# Mutating an antibody against a DUF2188 domain

The surface this antibody covers is a loop and the strands beside it on a DUF2188 domain-containing protein. The loop presents an aspartate, an arginine, a tyrosine and a tryptophan, while the strands add hydrophobic side chains and a glutamate.

Target: MSIRSLAKNLPADPDKAGWVLGWGVLRDRYPWHFVDVFADQTTARAEAQRRGAGYVVEFGSHRLGSDEFVCGVTPPEG

Starting antibody Fv: VH: EVQLQQSGADLVKPGASVKLSCTASGFTVTDVDMHWVKQRPEQGLEWIGRINAKRNSTKYDPKFQGKATITTDTSSNTAYLQLSSLTSEDTAVYYCASTSRDTGPPIAYWGQGTSVTVSS VL: DIQMTQSPASLSASVGETVTITCRASGNIDNELAWYQQKQGKSPQLLVYSASTLADGVPSRFSGSGSGTQYSLKINSLQPEDFGSYYCQHYLSDPDTFGGGTKLEIK

Modelled complex:
Amino acid sequence: MSIRSLAKNLPADPDKAGWVLGWGVLRDRYPWHFVDVFADQTTARAEAQRRGAGYVVEFGSHRLGSDEFVCGVTPPEG
Amino acid sequence: EVQLQQSGADLVKPGASVKLSCTASGFTVTDVDMHWVKQRPEQGLEWIGRINAKRNSTKYDPKFQGKATITTDTSSNTAYLQLSSLTSEDTAVYYCASTSRDTGPPIAYWGQGTSVTVSS
Amino acid sequence: DIQMTQSPASLSASVGETVTITCRASGNIDNELAWYQQKQGKSPQLLVYSASTLADGVPSRFSGSGSGTQYSLKINSLQPEDFGSYYCQHYLSDPDTFGGGTKLEIK
């Protein structure tokens, strides 16, 4: 599984240098697993569905070059 | 030694809110899933929800959406359960619980429970 | 959401007897099932996880079995300390639903 994507093209997190905002796909129940981050929710939902039970989509902040992802960021309206 | 120490009993009025605490020792709340479970008097166990504090991800049973809010404070190694708009149906013992690296995804450790009584 | 149907709701038995408690899931839970014991006035404690693995310190007279949607907890040679309530819980996916419980009473 890849923990990397074209994440550089995502908006920078204004509160965290080196982090980007997007739709994360992850298993957030132990054992934890970060899959990737996406620009749009629909693509993220398709990926989570393909991976099966326990994988969810959350909008959040991802540290470039890592598997770190923090949920709880409000997605942009629209 | 693993321990989950919960806050003391609360007597609260209908319509109010309460915030219960659960302080972990022997492990860090960002290393496990933390769960909250409700048990009404003489009733069974009801799962409220869980938090992955490392990712700040929370999940709830739909029955508790809007009623319960689960948070953590990593600096004090504490999980919280806030209950809003209290009614007599919220009178119960509330348990915090955690997973363990040794057993994996199931709840493995339980706090002692906090009694909440909602009365006029 | 997966619902857990636990039976019986109550059970009377004597010390030395063998009892079986069952849980049925409304969908396949792939052995992601735990059993808990709650003695009166106490917090629950983990007995079995992954359907059949005993937690540390649990006596071998307890055993879990099952697969798919059907699961059982068996207690051989009941001891006085075994009386209390028992719950199953699946943890395959959110919400992590409990069974309704079984109260095991001394006869």

Numbering runs sequentially along each chain. Every structure and change in binding here is computed, not measured. Each step mutates the best design so far, called the reference, and is compared with it. Mutations carry forward only when the reference changes.

## Step 1: light-chain D96E

Light-chain D96 forms a salt bridge with target R29. Lengthening it to glutamate earns a neutral predicted call. E96 keeps the bridge, although light-chain D94 loses its own, so either acid seems to serve.

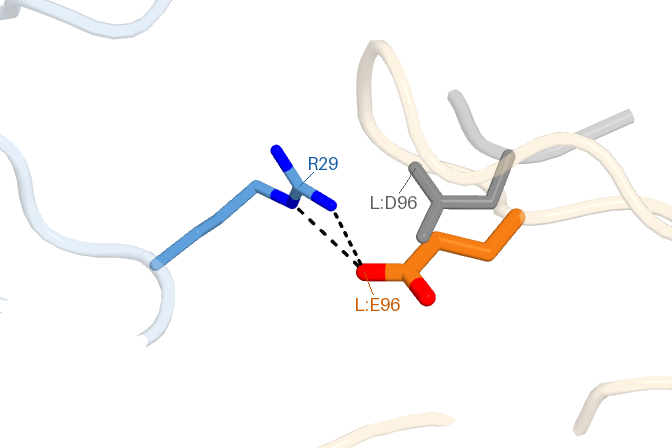
Light-chain D96E beside target R29, with the old side chain gray, the new one orange and target residues blue. In every panel, a dashed line is a polar contact in that particular model; the text follows the consensus of the predictions, so the two can differ.

## Step 2: heavy-chain R101F

Heavy-chain R101 only grazes target Y30. Modeled as phenylalanine, it appears to leave binding unaffected. The ring also just brushes Y30, suggesting a peripheral position.

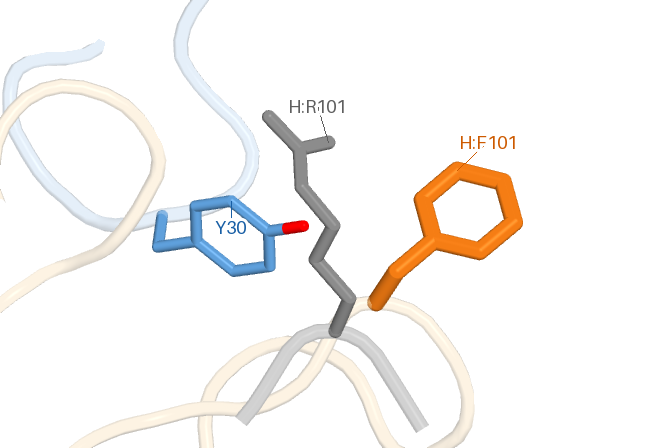
Heavy-chain R101F with target Y30.

## Step 3: heavy-chain D31K and N52V

Heavy-chain D31 skims target W32, while N52 rests against it and hydrogen-bonds to the target's D28 backbone. The variant is predicted to preserve affinity. K31 stays marginal, and V52 keeps the W32 contact without the hydrogen bond, which may therefore be dispensable.

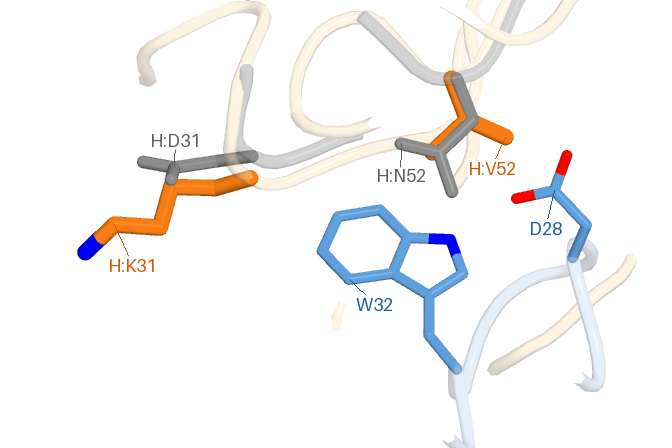
Heavy-chain N52V and D31K with target D28 and W32.

## Step 4: heavy-chain N52F and R101I

Heavy-chain N52 holds target D28 and W32, and R101 grazes Y30. The computed call on this pair is unfavorable. F52 spreads across the target loop, but heavy-chain D33 and K54 lose their hold on W32. With I101 still marginal, crowding by the ring is a plausible but unisolated cause.

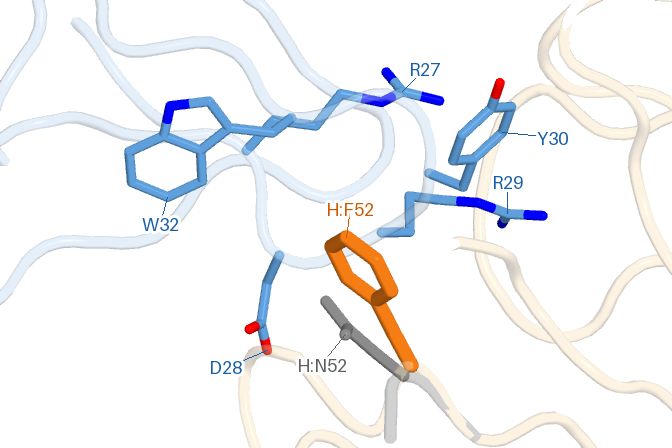
Heavy-chain N52F with target R27 through Y30 and W32, the old binder laid onto the new pose.

## Step 5: light-chain D96R

This mutation reverses the charge that light-chain D96 offers target R29. In the model, it appears to impair binding severely. No reliable pose emerges, probably because two arginines now face each other.

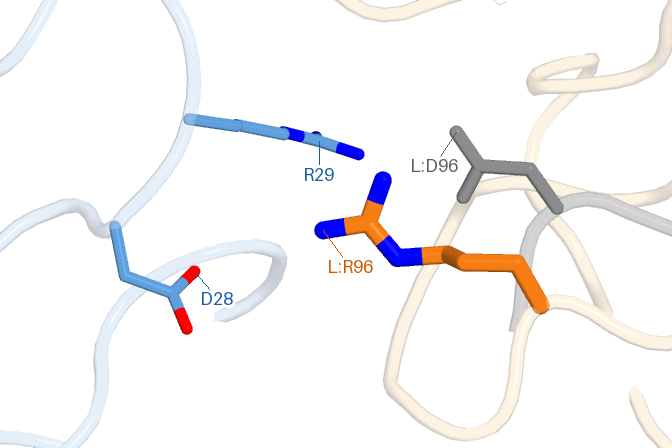
Light-chain D96R with target D28 and R29.

## Step 6: heavy-chain D33I

Heavy-chain D33 lies against target Y30, hydrogen-bonding to its backbone and to W32. The isoleucine variant is predicted to lower affinity. I33 hardly reaches Y30, and neighboring contacts with the loop disappear. A small polar side chain seems to fit better.

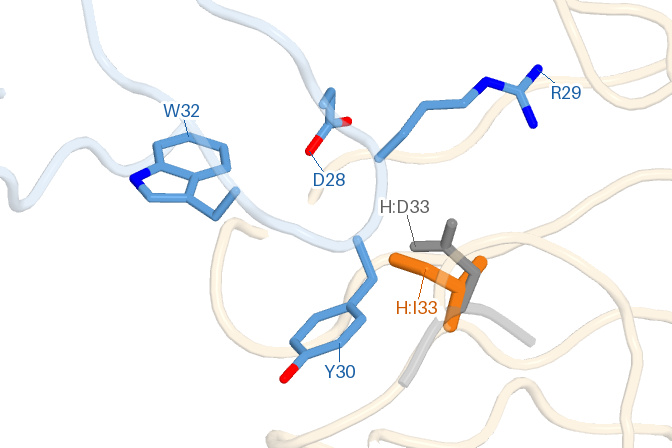
Heavy-chain D33I with target D28, R29, Y30 and W32.

## Step 7: heavy-chain K54M and light-chain D96G

Heavy-chain K54 leans on target W32, and light-chain D96 pairs with R29. The predicted call is unfavorable. M54 merely brushes target F69 and V70, and G96 makes no lasting contact. Either loss could be responsible.

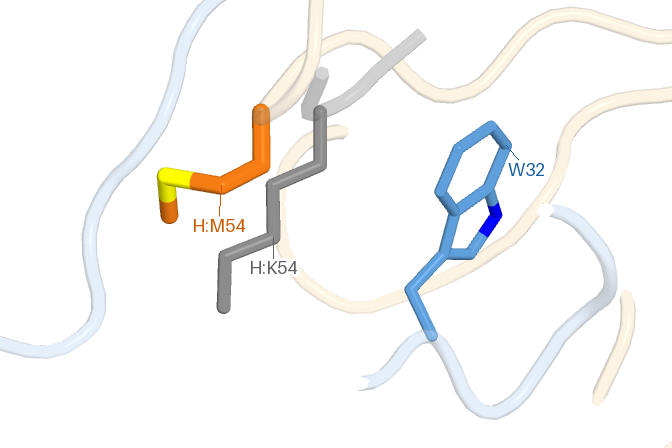
Heavy-chain K54M with target W32.

## Step 8: heavy-chain N56L and S57R

Heavy-chain N56 hydrogen-bonds to the target's C71 backbone, while S57 touches C71 and hydrogen-bonds to D28. Modeled together, the mutations appear to leave binding unchanged. R57 forms salt bridges with target D28 and E58, but both L56 and heavy-chain R55 lack the earlier hydrogen bonds to C71. Gains and losses may cancel.

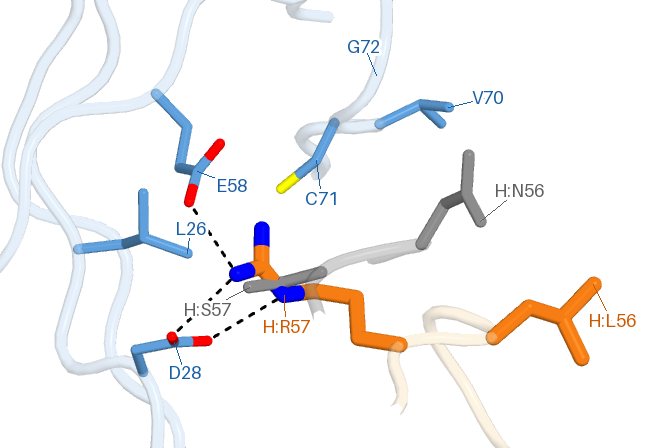
Heavy-chain S57R and N56L near target D28, E58 and C71.

## Step 9: heavy-chain D33E and K59N

Heavy-chain D33 bonds to target Y30 and W32, and K59 pairs with E58. This variant is expected to lower affinity. E33 turns to target R29 and N59 to D28. These new polar contacts apparently fail to replace the old ones.

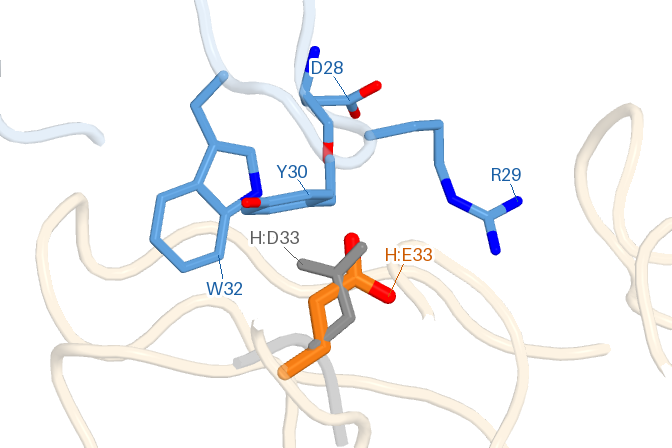
Heavy-chain D33E with target D28, R29, Y30 and W32.

## Step 10: heavy-chain K54F and R55K

Heavy-chain K54 contacts target W32, while R55 hydrogen-bonds to the backbone at D67, F69 and C71. The computed verdict is unfavorable. F54 still meets W32, but K55 drops the D67 bond and heavy-chain D33 loses its bond to W32. Neither mutation can be singled out.

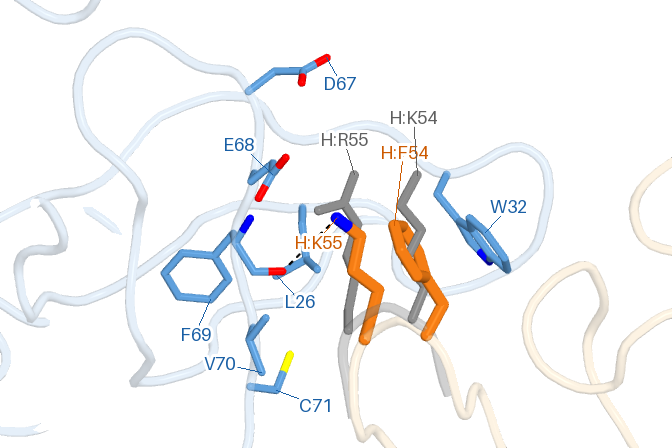
Heavy-chain R55K and K54F near target W32, D67, F69 and C71.

## Step 11: heavy-chain R50F

Heavy-chain R50 forms a salt bridge with target D28 but sits close to the positive R29. With phenylalanine modeled there, binding appears unaffected. F50 lies against both residues, perhaps trading an attraction for relief from a repulsion.

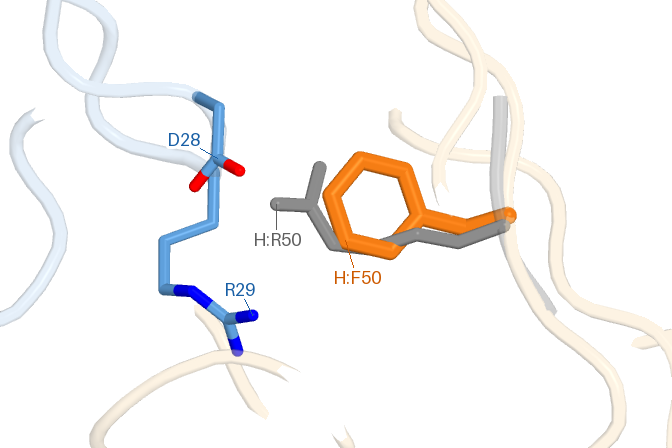
Heavy-chain R50F with target D28 and R29.

## Step 12: heavy-chain R55F

Heavy-chain R55 bonds to the target backbone at D67, F69 and C71. The phenylalanine variant is predicted to enhance affinity and becomes the reference. F55 keeps the backbone-to-backbone bond with C71 and settles against target L26, D28, W32 and F34. Covering this largely hydrophobic patch probably outweighs the lost hydrogen bonds.

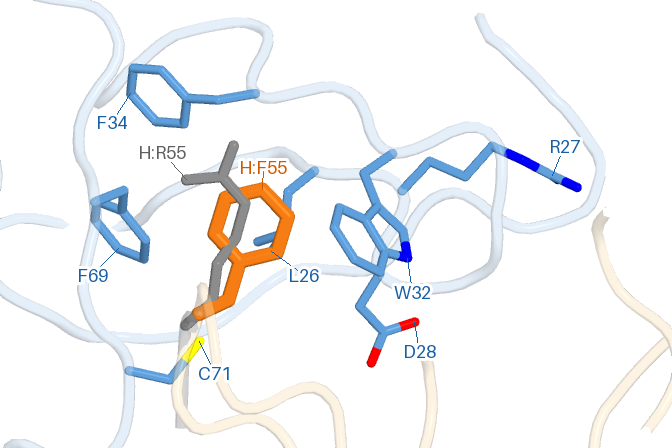
Heavy-chain R55F among target L26, D28, W32, F34 and C71.

## Step 13: heavy-chain D31T and G104R

Heavy-chain D31 skims target W32, and G104 scarcely reaches Y30. The predicted call is favorable, and both mutations enter the reference. T31 remains marginal, whereas R104 lies against Y30 and heavy-chain T103 now meets W32. Arginine often packs well on aromatic rings, a plausible explanation, though it is not tested alone.

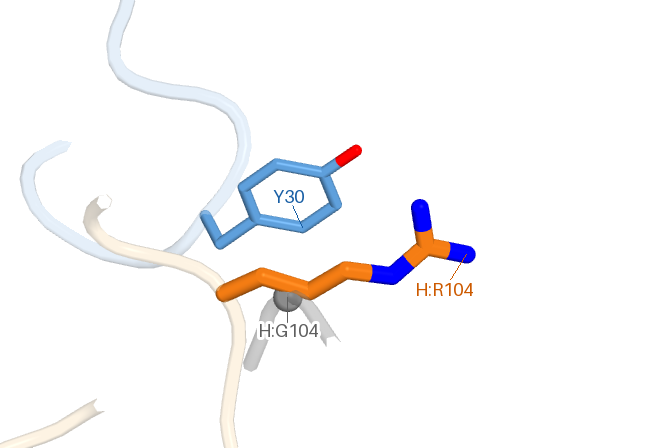
Heavy-chain G104R with target Y30.

## Step 14: heavy-chain D33Y and F55L

Heavy-chain D33 now only brushes target D28 and W32, while F55 covers the hydrophobic patch. The modeled pair appears to impair binding severely. There is no dependable pose to inspect. Tyrosine may crowd the loop, leucine may underfill the patch, or both.

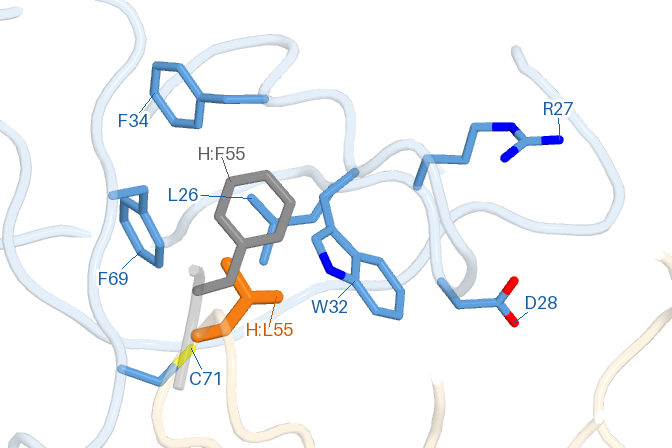
Heavy-chain F55L near target L26, D28, W32 and F34.

## Step 15: heavy-chain N52S

Heavy-chain N52 sits against target D28 and W32 and bonds to the D28 backbone. The serine variant is predicted to lower affinity. S52 keeps the hydrogen bond but loses the packing, and heavy-chain F55 slips off target F34. Given the valine and phenylalanine variants, a medium-sized side chain seems to matter more than the bond.

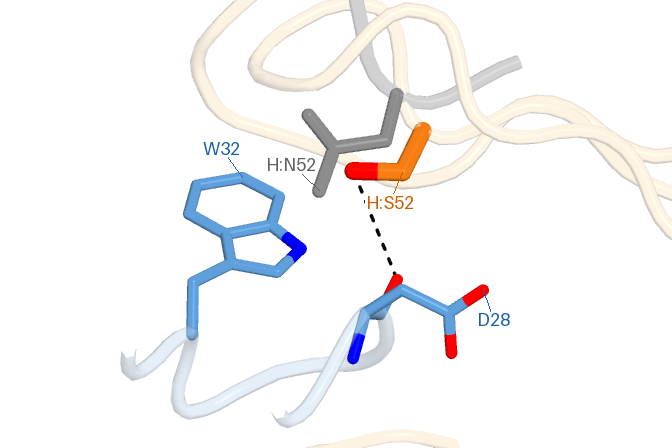
Heavy-chain N52S with target D28 and W32.

## Step 16: heavy-chain T31D and S57R

Heavy-chain T31 grazes target W32, and S57 touches and hydrogen-bonds to D28. The computed call is favorable, making this the reference. The restored D31 stays peripheral, while R57 stretches along target V56 and C71 and forms salt bridges with D28 and E58. That is the likely gain. Unlike in step 8, heavy-chain N56 is retained, though the background differs in other ways too.

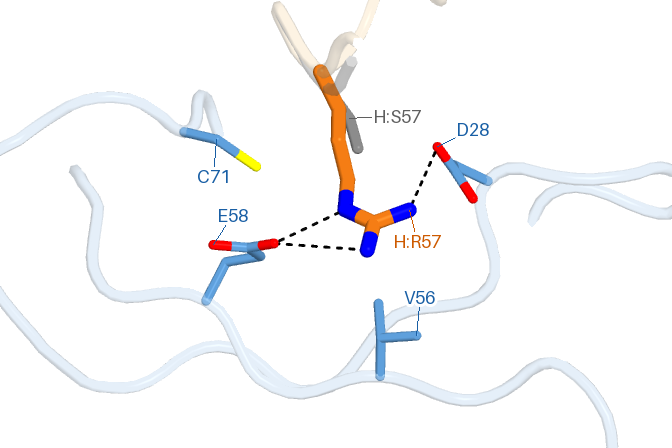
Heavy-chain S57R with target D28, V56, E58 and C71.

## Step 17: heavy-chain R57M and P105F

Heavy-chain R57 bridges target D28 and E58, and P105 rests on Y30. Modeled together, these mutations appear to weaken binding sharply. M57 packs similarly but cannot form salt bridges. F105 contacts target R29 and Y30, while heavy-chain R104 loses a hydrogen bond to Y30. Lost charge and added bulk could both contribute.

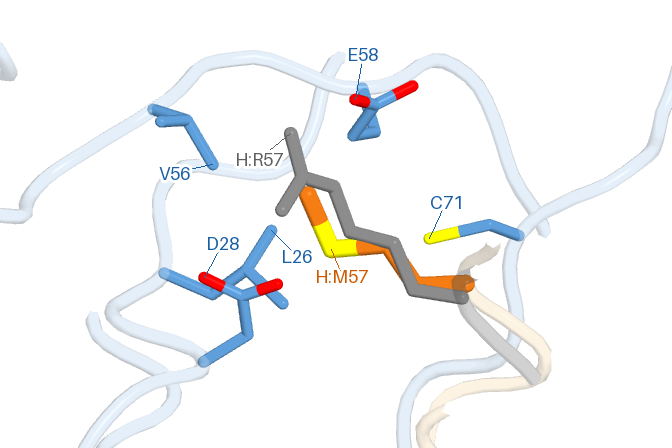
Heavy-chain R57M near target D28, V56, E58 and C71.

## Step 18: heavy-chain R57K and light-chain Y91D

Heavy-chain R57 pairs with the two target acids, and light-chain Y91 bonds to R29 through its backbone. The variant is predicted to preserve affinity. K57 keeps both salt bridges, and D91 keeps the backbone bond, which needs no particular side chain. A long, positive residue seems sufficient at heavy-chain 57.

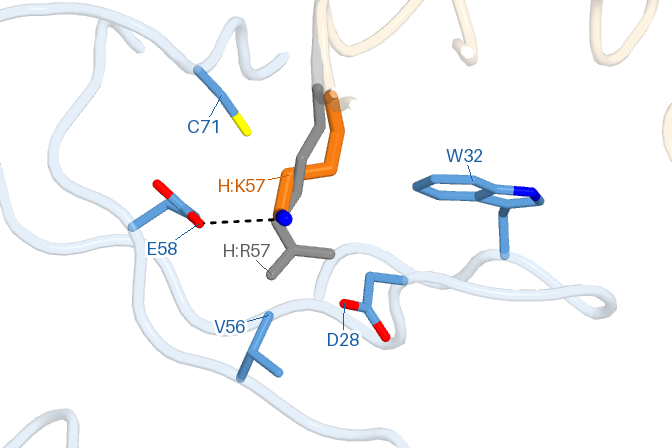
Heavy-chain R57K near target D28, W32, E58 and C71.

## The resulting design

The best design comes from step 16 and differs from the start by heavy-chain R55F, S57R and G104R. It is predicted to bind far better than the starting antibody, with a confidently modeled interface.

Final sequence: VH: EVQLQQSGADLVKPGASVKLSCTASGFTVTDVDMHWVKQRPEQGLEWIGRINAKFNRTKYDPKFQGKATITTDTSSNTAYLQLSSLTSEDTAVYYCASTSRDTRPPIAYWGQGTSVTVSS VL: DIQMTQSPASLSASVGETVTITCRASGNIDNELAWYQQKQGKSPQLLVYSASTLADGVPSRFSGSGSGTQYSLKINSLQPEDFGSYYCQHYLSDPDTFGGGTKLEIK

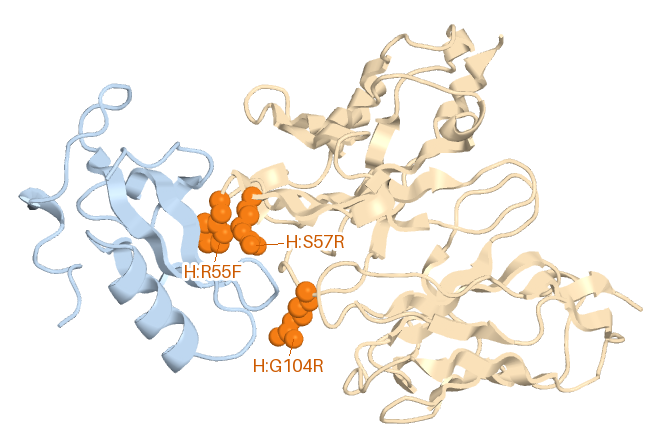
The final complex, with the target pale blue, the binder pale orange and side chains that differ from the start as orange spheres.

## What this target wants

The predictions favor an interface centered on the second heavy-chain binding loop. Heavy-chain 55 does best with phenylalanine against target L26 and F34, the one gain isolated to a single mutation. Heavy-chain 57 suits arginine or lysine reaching target D28 and E58, and heavy-chain 52 suits a medium-sized residue against W32. Heavy-chain K54 on target W32 and N56 on the C71 backbone complete this patch.

Along the target's loop, the models favor an acid at light-chain 96 facing R29 and, less certainly, arginine at heavy-chain 104 against Y30. Heavy-chain 31, 50 and 101 look more tolerant.

The predictions argue against a positive charge at light-chain 96, replacing heavy-chain D33 with anything larger, and shrinking heavy-chain 52 to serine. On the evidence of paired mutations, they also discourage a bulky ring at heavy-chain 52 or 105 and removing the charge at heavy-chain 57.